Q: Which surface of the target does this binder cover? The target is a cobalamin biosynthesis protein from Pseudomonadota, and the binder is a 71-residue minibinder.

Target: MKIALGIGCDRGTPAETIAQAVVEALTLARVDLADVASVASITLKADEPGLLVLAAQRGWDIVFYRPDELAAVPVPNPSEVVRRYTGTPSVSEAAALLAAEADDGAPALLVEKHKFRGTDGRSATVSIACCAELS

Starting binder: GEEEFEDLFNFKDLDEERYLALIYLAVKKDMSFEEAVEEAKKKFSSFKELKKYVEKHRKEVEEKIDELLSN

Structure prediction before any mutation:
Amino acid sequence: MKIALGIGCDRGTPAETIAQAVVEALTLARVDLADVASVASITLKADEPGLLVLAAQRGWDIVFYRPDELAAVPVPNPSEVVRRYTGTPSVSEAAALLAAEADDGAPALLVEKHKFRGTDGRSATVSIACCAELS
Amino acid sequence: GEEEFEDLFNFKDLDEERYLALIYLAVKKDMSFEEAVEEAKKKFSSFKELKKYVEKHRKEVEEKIDELLSN
């Protein structure tokens, strides 16, 4: 089964915190790291060092979607506060769904939002979408 | 200059630095992101001026920004 990860995080979140959030989300969805076909986030995170370090460690090419692209995606857990100030009600859920859709699918979320907070108080949020095959 | 001012109007080419500055403005002035775009057009003649304003007030809103960006 091919899956897509959507990732959001606090500014300055270490790679190990993001990695832990990913591992926990994969466990909840009962899928393996090897099932990851795509990884996505918001353009605002394109220079986030922890995310870039993790991507390099895992060999991931992360897709960064604009806020208007993310805002067009219906999600189960939209935040009006986040939409008000950022222009999109969702980062991780919408990014996961867009990345899964780009793989020719009618995507569905396996993990809606899984958040992990590291010892420094910084958090990462991971969503997992199923990449439907051509069927 | 004028090029920087026109860049604020082009949402589809909005880079990460400009996007973040507009979020800061929205939080600082307690307005929606869309309202902050319009406020920026009215109150600042360039992105450079907006960036100076945001940096001056960054610490006042940084905690709220961190919460928003963890989504």

A: It covers a patch of helices, loops and strands, including the target's Leu44, the stretch from Val81 to Gly87, and the charged Asp10 and Arg11. Every structure and outcome here is computed, with nothing measured in a lab.

Q: The binder's Glu35, in helix 3, grazes target Arg84. Does p.Glu35Ala improve predicted affinity?

A: No, predicted affinity drops. Ala35 has no lasting target contact, and binder Asn71 loses its hydrogen bond to target Lys113. The acid may offer a useful attraction to the arginine.

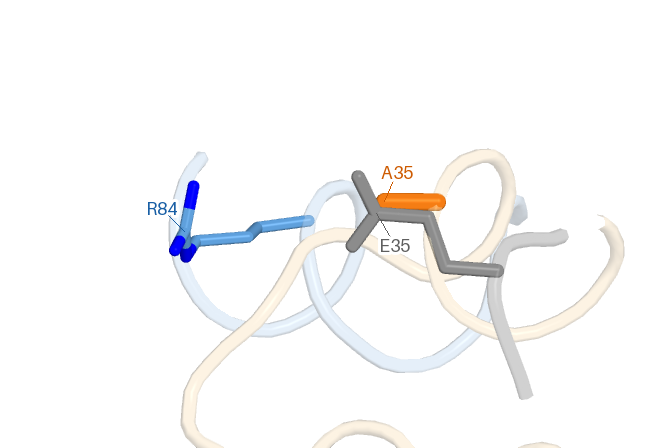
The p.Glu35Ala site beside target Arg84, with the old side chain gray, the new one orange and target residues blue. These views use one predicted model apiece and draw its polar contacts as dashes; the description keeps to bonds found in a majority of the models.

Q: Binder Lys12, in a loop, only brushes target Arg66. Does p.Lys12Tyr impair modelled binding?

A: Yes, modelled binding is impaired. The design cannot be placed reliably on the target, and so faint an original contact does not explain why.

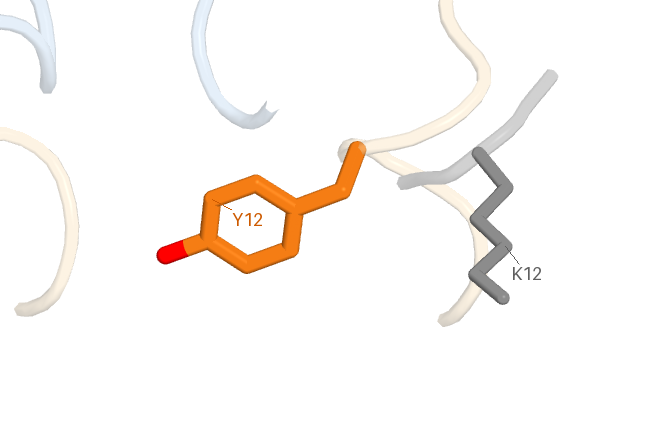
The p.Lys12Tyr design laid onto the baseline pose, with no target residue near enough to draw.

Q: Binder Ala26, in helix 2, rests against target Tyr85. Would p.Ala26Gln strengthen the predicted grip?

A: No, it greatly weakens the predicted grip, and no dependable arrangement emerges. Glutamine is probably too large or too polar for the space beside the ring.

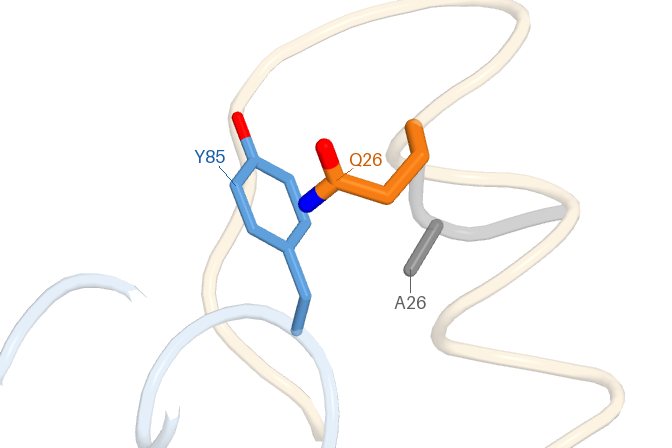
The p.Ala26Gln design laid onto the baseline pose beside target Tyr85.

Q: Neighboring binder Val27 also lies against target Tyr85. Would p.Val27Ser make computed binding worse or better?

A: Far worse, and the computed placement is uncertain. A small, polar serine likely gives up the nonpolar cover that valine provides for the ring.

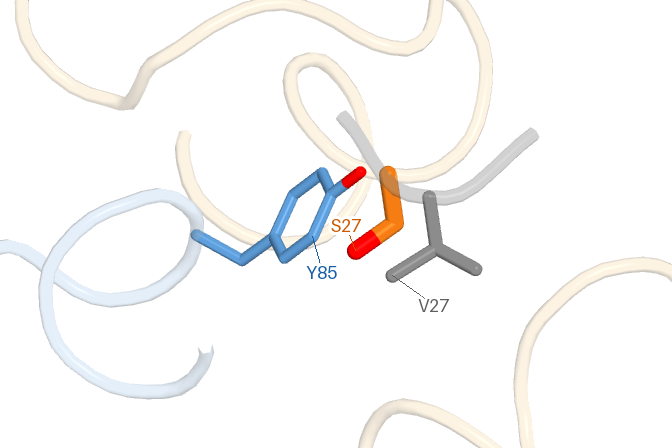
The p.Val27Ser site with target Tyr85.

Q: Binder Met31, in a loop, skims target Arg84 and Tyr85. Is p.Met31Trp expected to improve affinity?

A: No, expected affinity drops. Tryptophan touches the same residues just as lightly, so its bulk adds no evident packing. The contacts leave the loss unexplained.

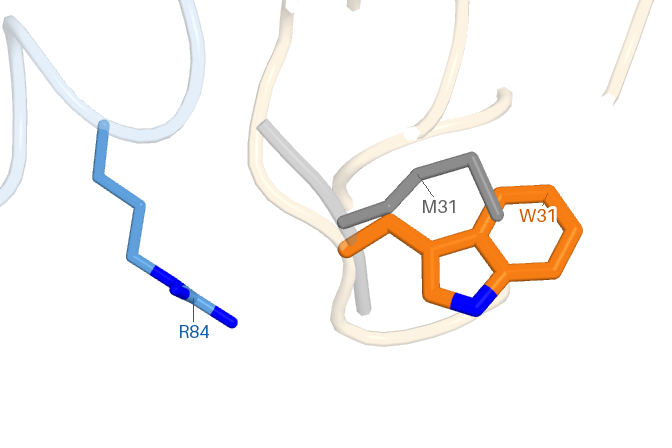
The p.Met31Trp site with target Arg84.

Q: Binder Tyr19, in helix 2, nestles among target Ile42, Leu44, Pro67 and Thr86, and hydrogen-bonds to that threonine's backbone. Does p.Tyr19Glu impair predicted binding?

A: Yes, predicted binding is severely impaired, with no trustworthy pose. A charged glutamate probably cannot replace a ring that fills this largely nonpolar space and holds a hydroxyl out to the backbone.

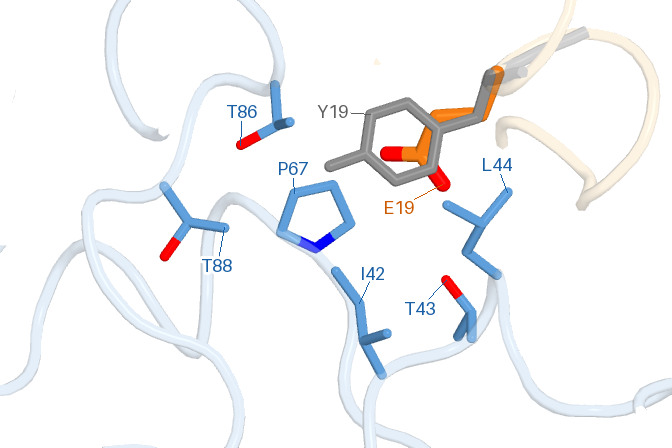
The p.Tyr19Glu design laid onto the baseline pose among target Ile42, Leu44, Pro67 and Thr86.

Q: Binder Leu68, in helix 4, presses against target Val81, Val82 and Tyr85. Would p.Leu68Asn tighten the modelled grip?

A: No, the modelled grip is much weaker, and the binder's position becomes unclear. Those nonpolar surfaces likely suit leucine and offer an amide little in return for shedding water.

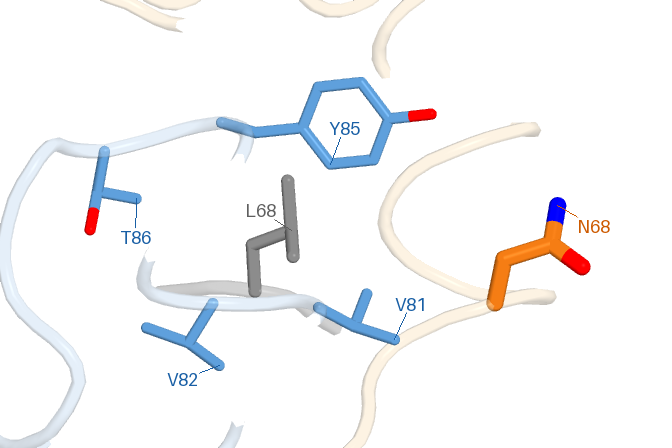
The p.Leu68Asn design laid onto the baseline pose with target Val81, Val82, Tyr85 and Thr86.

Q: Back at binder Glu35, on the edge of target Arg84, would p.Glu35Phe be worse or better?

A: Worse, by the prediction. Phe35 finds no stable target contact, although binder Asn71 gains a backbone hydrogen bond with target Val91. Since both small and large nonpolar replacements lose ground, glutamate's charge or polarity may be what matters.

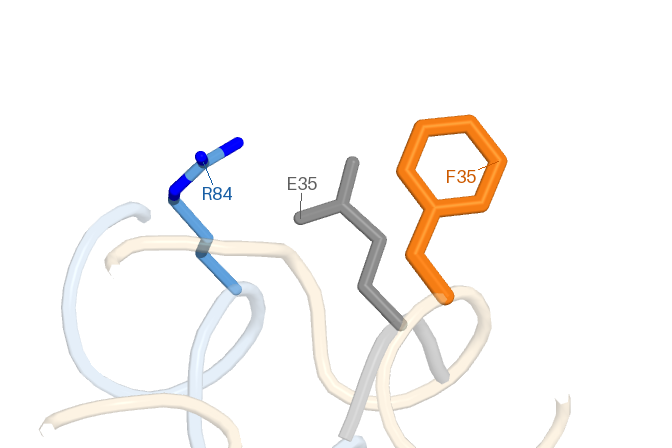
The p.Glu35Phe site with target Arg84.

Q: The binder's terminal Asn71 touches target Val82, hydrogen-bonds to target Lys113, and bonds through its backbone to target Ser92. Does p.Asn71Gln improve computed affinity?

A: No, computed affinity falls. Gln71 keeps the contacts with target Val82 and Ser92 but loses Lys113, while binder Asp66 now meets target Arg11. The longer side chain may fit this site less well.

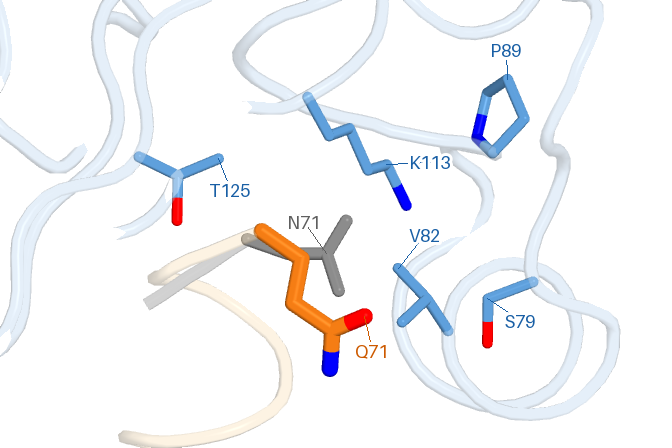
The p.Asn71Gln site with target Ser79, Val82, Pro89, Lys113 and Thr125.

Q: Binder Phe11, in a loop, leans on target Asp68. Does p.Phe11Ile impair predicted binding?

A: No, it improves predicted binding, and this design becomes the baseline. Ile11 has no persistent target contact. Binder Asp66 gains packing with target Arg11, and binder Leu68 with target Thr86. Meanwhile, binder Tyr19 and Phe33 lose packing with target Thr86 and Tyr85, respectively. The benefit may come indirectly, from a shift in how the binder sits.

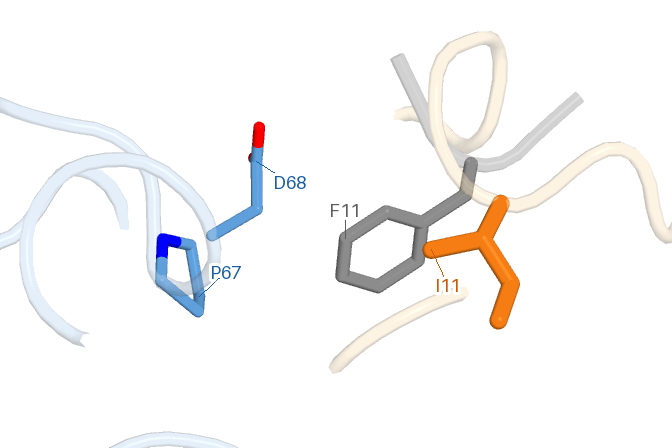
The p.Phe11Ile site with target Pro67 and Asp68.

Q: In this baseline, binder Ser70, in the tail, lies against target Cys9 and Asp10. It hydrogen-bonds to that aspartate and, through its backbone, to target Thr125. Would p.Ser70His strengthen the expected grip?

A: No, the expected grip weakens sharply. His70 hydrogen-bonds to target Asp10 and Lys115 and touches Ser123, but the Cys9 and Thr125 contacts vanish. Binder Leu68 also leaves target Thr86. The larger ring may push the tail out of place despite finding new partners.

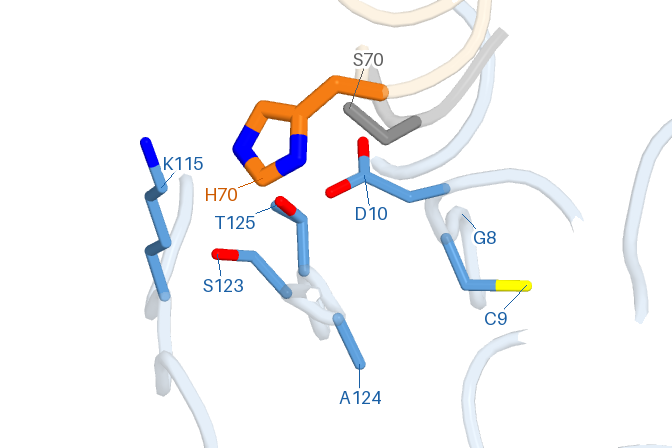
The p.Ser70His site with target Cys9, Asp10, Lys115, Ser123 and Thr125.

Q: Binder Leu20, in helix 2, just reaches target Leu44. Would p.Leu20Ile make modelled binding worse or better?

A: Far worse, with no reliable modelled pose. That light contact hardly accounts for it, though isoleucine's branch near the backbone might disturb the helix or its packing.

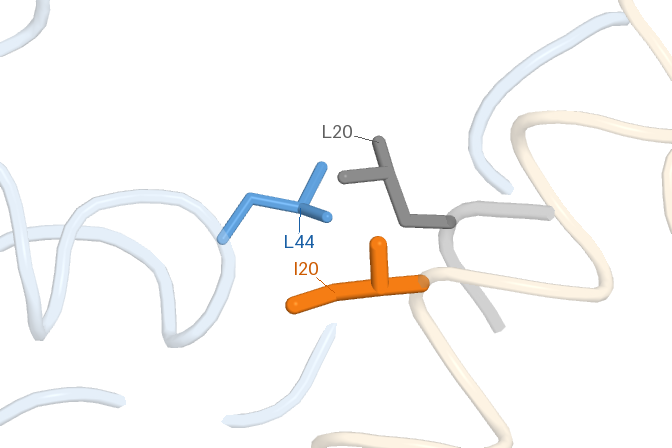
The p.Leu20Ile site with target Leu44.

Q: Binder Glu67, in helix 4, grazes target Asp10. Does p.Glu67Gln improve predicted affinity?

A: Yes, predicted affinity improves, and the substitution joins p.Phe11Ile in the baseline. Gln67 still only grazes the aspartate, but backbone hydrogen bonds form between binder Asp66 and target Arg11, and between binder Leu69 and target Cys9. That leucine also reaches target Lys45. Binder Leu68 leaves target Val81, and binder Asn71 loses a backbone bond to target Ser92. Removing a negative charge near the aspartate plausibly lets this stretch settle closer.

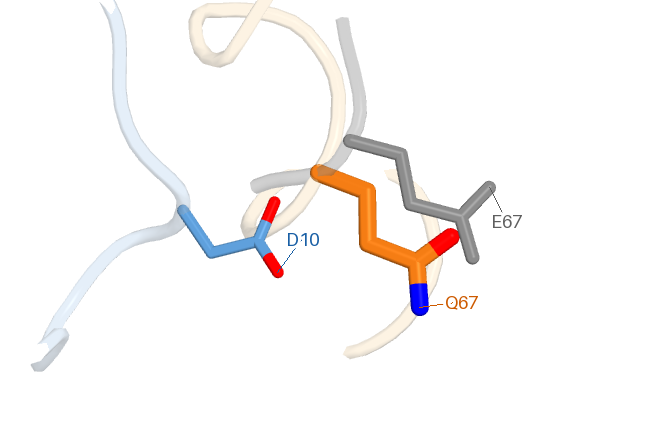
The p.Glu67Gln site with target Asp10.

Q: Binder Glu16, in helix 2, sits against target Thr43 and Leu44. Does p.Glu16Tyr impair computed binding?

A: Yes, computed binding suffers greatly. Tyr16 lies against target Leu44 and Asp47, and binder Leu68 regains target Val81. However, binder Asp66 loses its packing and backbone bond with target Arg11, and binder Leu69 its backbone bond with target Cys9. The bulky ring may shift the binder enough to unseat its tail.

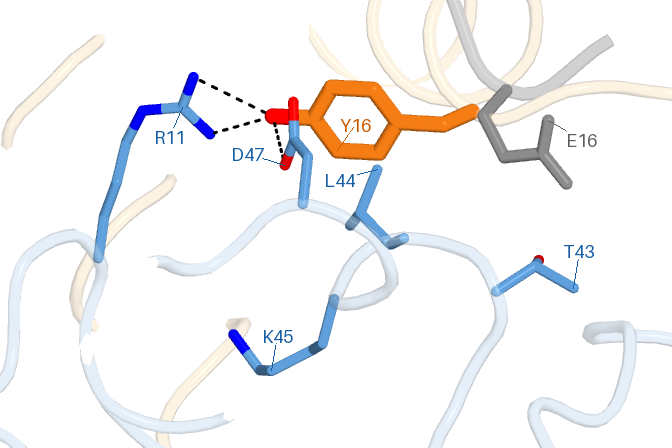
The p.Glu16Tyr site with target Arg11, Thr43, Leu44, Lys45 and Asp47.

Q: Returning to binder Leu20 and its faint contact with target Leu44, would p.Leu20Asp strengthen the predicted grip?

A: No, the predicted grip is far weaker, with no convincing placement. Since nonpolar isoleucine also fares badly, charge alone is an unlikely explanation. Leucine's shape and its preference for helices may both support the fold.

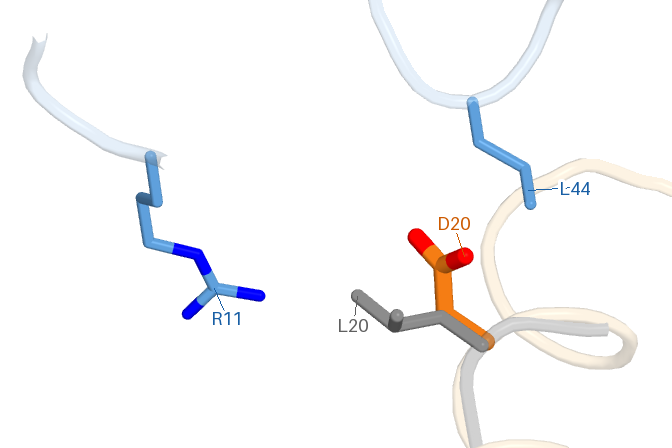
The p.Leu20Asp design laid onto the baseline pose with target Arg11 and Leu44.

Q: Binder Ile11 makes no lasting contact with the target. Would p.Ile11Leu be worse or better?

A: Much worse for predicted binding. Leucine makes no lasting contact either, so the contacts cannot explain the gap. Isoleucine may shape this loop in a way that neither leucine nor phenylalanine does.

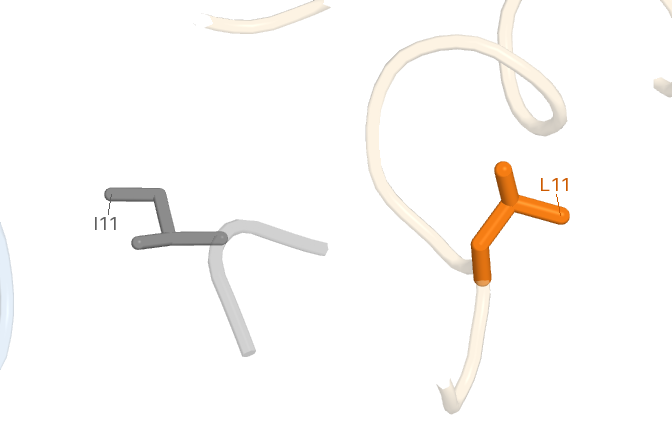
The p.Ile11Leu site with the baseline binder laid onto the new pose and no target residue near enough to draw.

Q: Binder Asn71 now touches target Val82 and hydrogen-bonds to target Lys113 and the backbones of Pro89, Val91 and Ser92. Does p.Asn71Gln improve modelled affinity on this baseline?

A: No, modelled affinity drops again. Gln71 keeps target Val82, Ser92 and Lys113 but loses Pro89 and Val91. The backbone bonds from binder Asp66 and Leu69 to target Arg11 and Cys9 also disappear. Because the lysine bond survives this time, excess length is the likelier explanation for both glutamine designs.

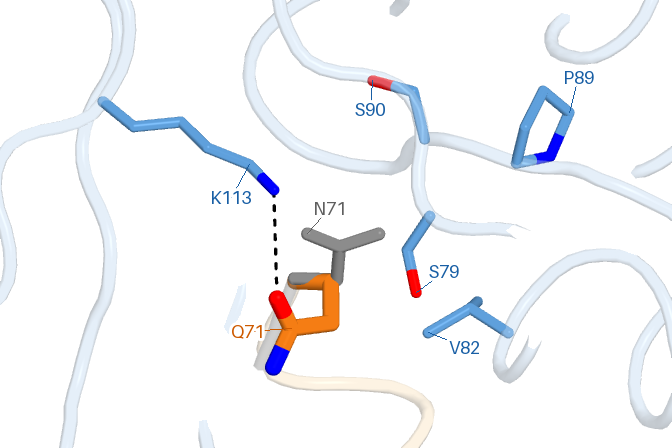
The p.Asn71Gln site with target Ser79, Val82, Pro89, Ser90 and Lys113.

Q: Binder Leu69, in the tail, fits against target Ile42, Leu44 and Lys45 and shares a backbone hydrogen bond with target Cys9. Does p.Leu69Phe impair predicted binding?

A: No, predicted binding is left about intact, and the baseline keeps leucine. Phe69 retains those contacts and adds target Thr86, while binder Ser70 reaches target Ser123. The site seems to accept a larger nonpolar side chain without rewarding it.

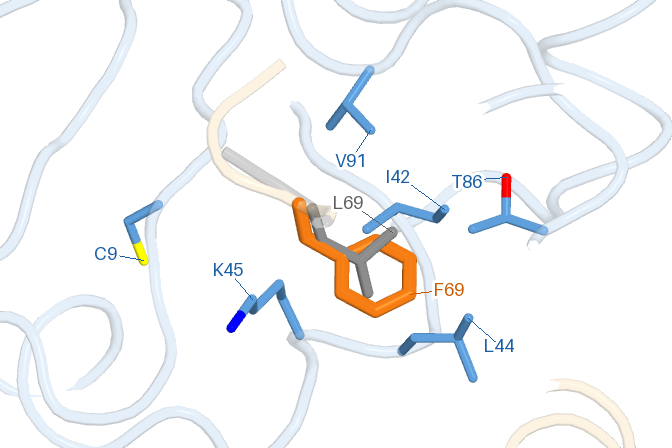
The p.Leu69Phe site with target Cys9, Ile42, Leu44, Lys45, Thr86 and Val91.

Q: Which design is best overall?

A: The one carrying p.Phe11Ile+p.Glu67Gln. It is predicted to bind far better than the starting binder, and its interface is modelled with confidence.

Final binder: GEEEFEDLFNIKDLDEERYLALIYLAVKKDMSFEEAVEEAKKKFSSFKELKKYVEKHRKEVEEKIDQLLSN

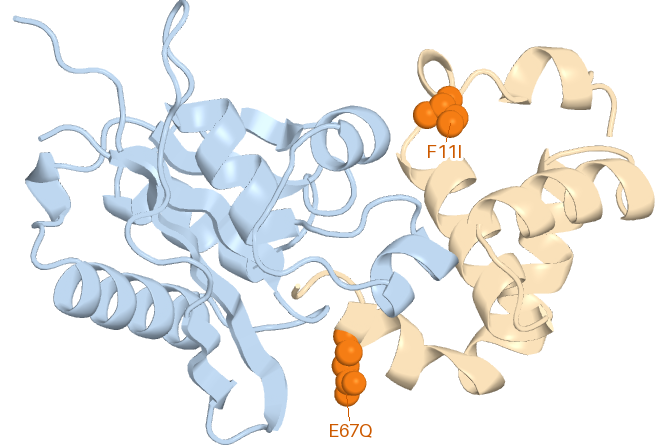
The whole final complex, with the target pale blue, the binder pale orange and the side chains of p.Phe11Ile+p.Glu67Gln as orange spheres.

Q: What does this target want from a binder?

A: The predictions favor close nonpolar packing around target Tyr85 and Thr86, supplied by the binder's small Ala26 and its Val27 and Leu68. Around target Leu44, they favor the binder's aromatic Tyr19, with leucine or phenylalanine at position 69. Along the binder's tail, they favor short, polar Ser70 and Asn71, backbone hydrogen bonds to target Cys9 and Arg11, and neutral Gln67 over an acid beside target Asp10. Binder residues with little direct contact matter too: Ile11, Lys12, Leu20, Met31 and Glu35 each outperform the alternatives tried.

The predictions argue against putting polar side chains into the nonpolar contacts, or bulky rings at binder positions 16 and 70. They also warn against treating leucine and isoleucine as interchangeable, even where the side chain hardly meets the target.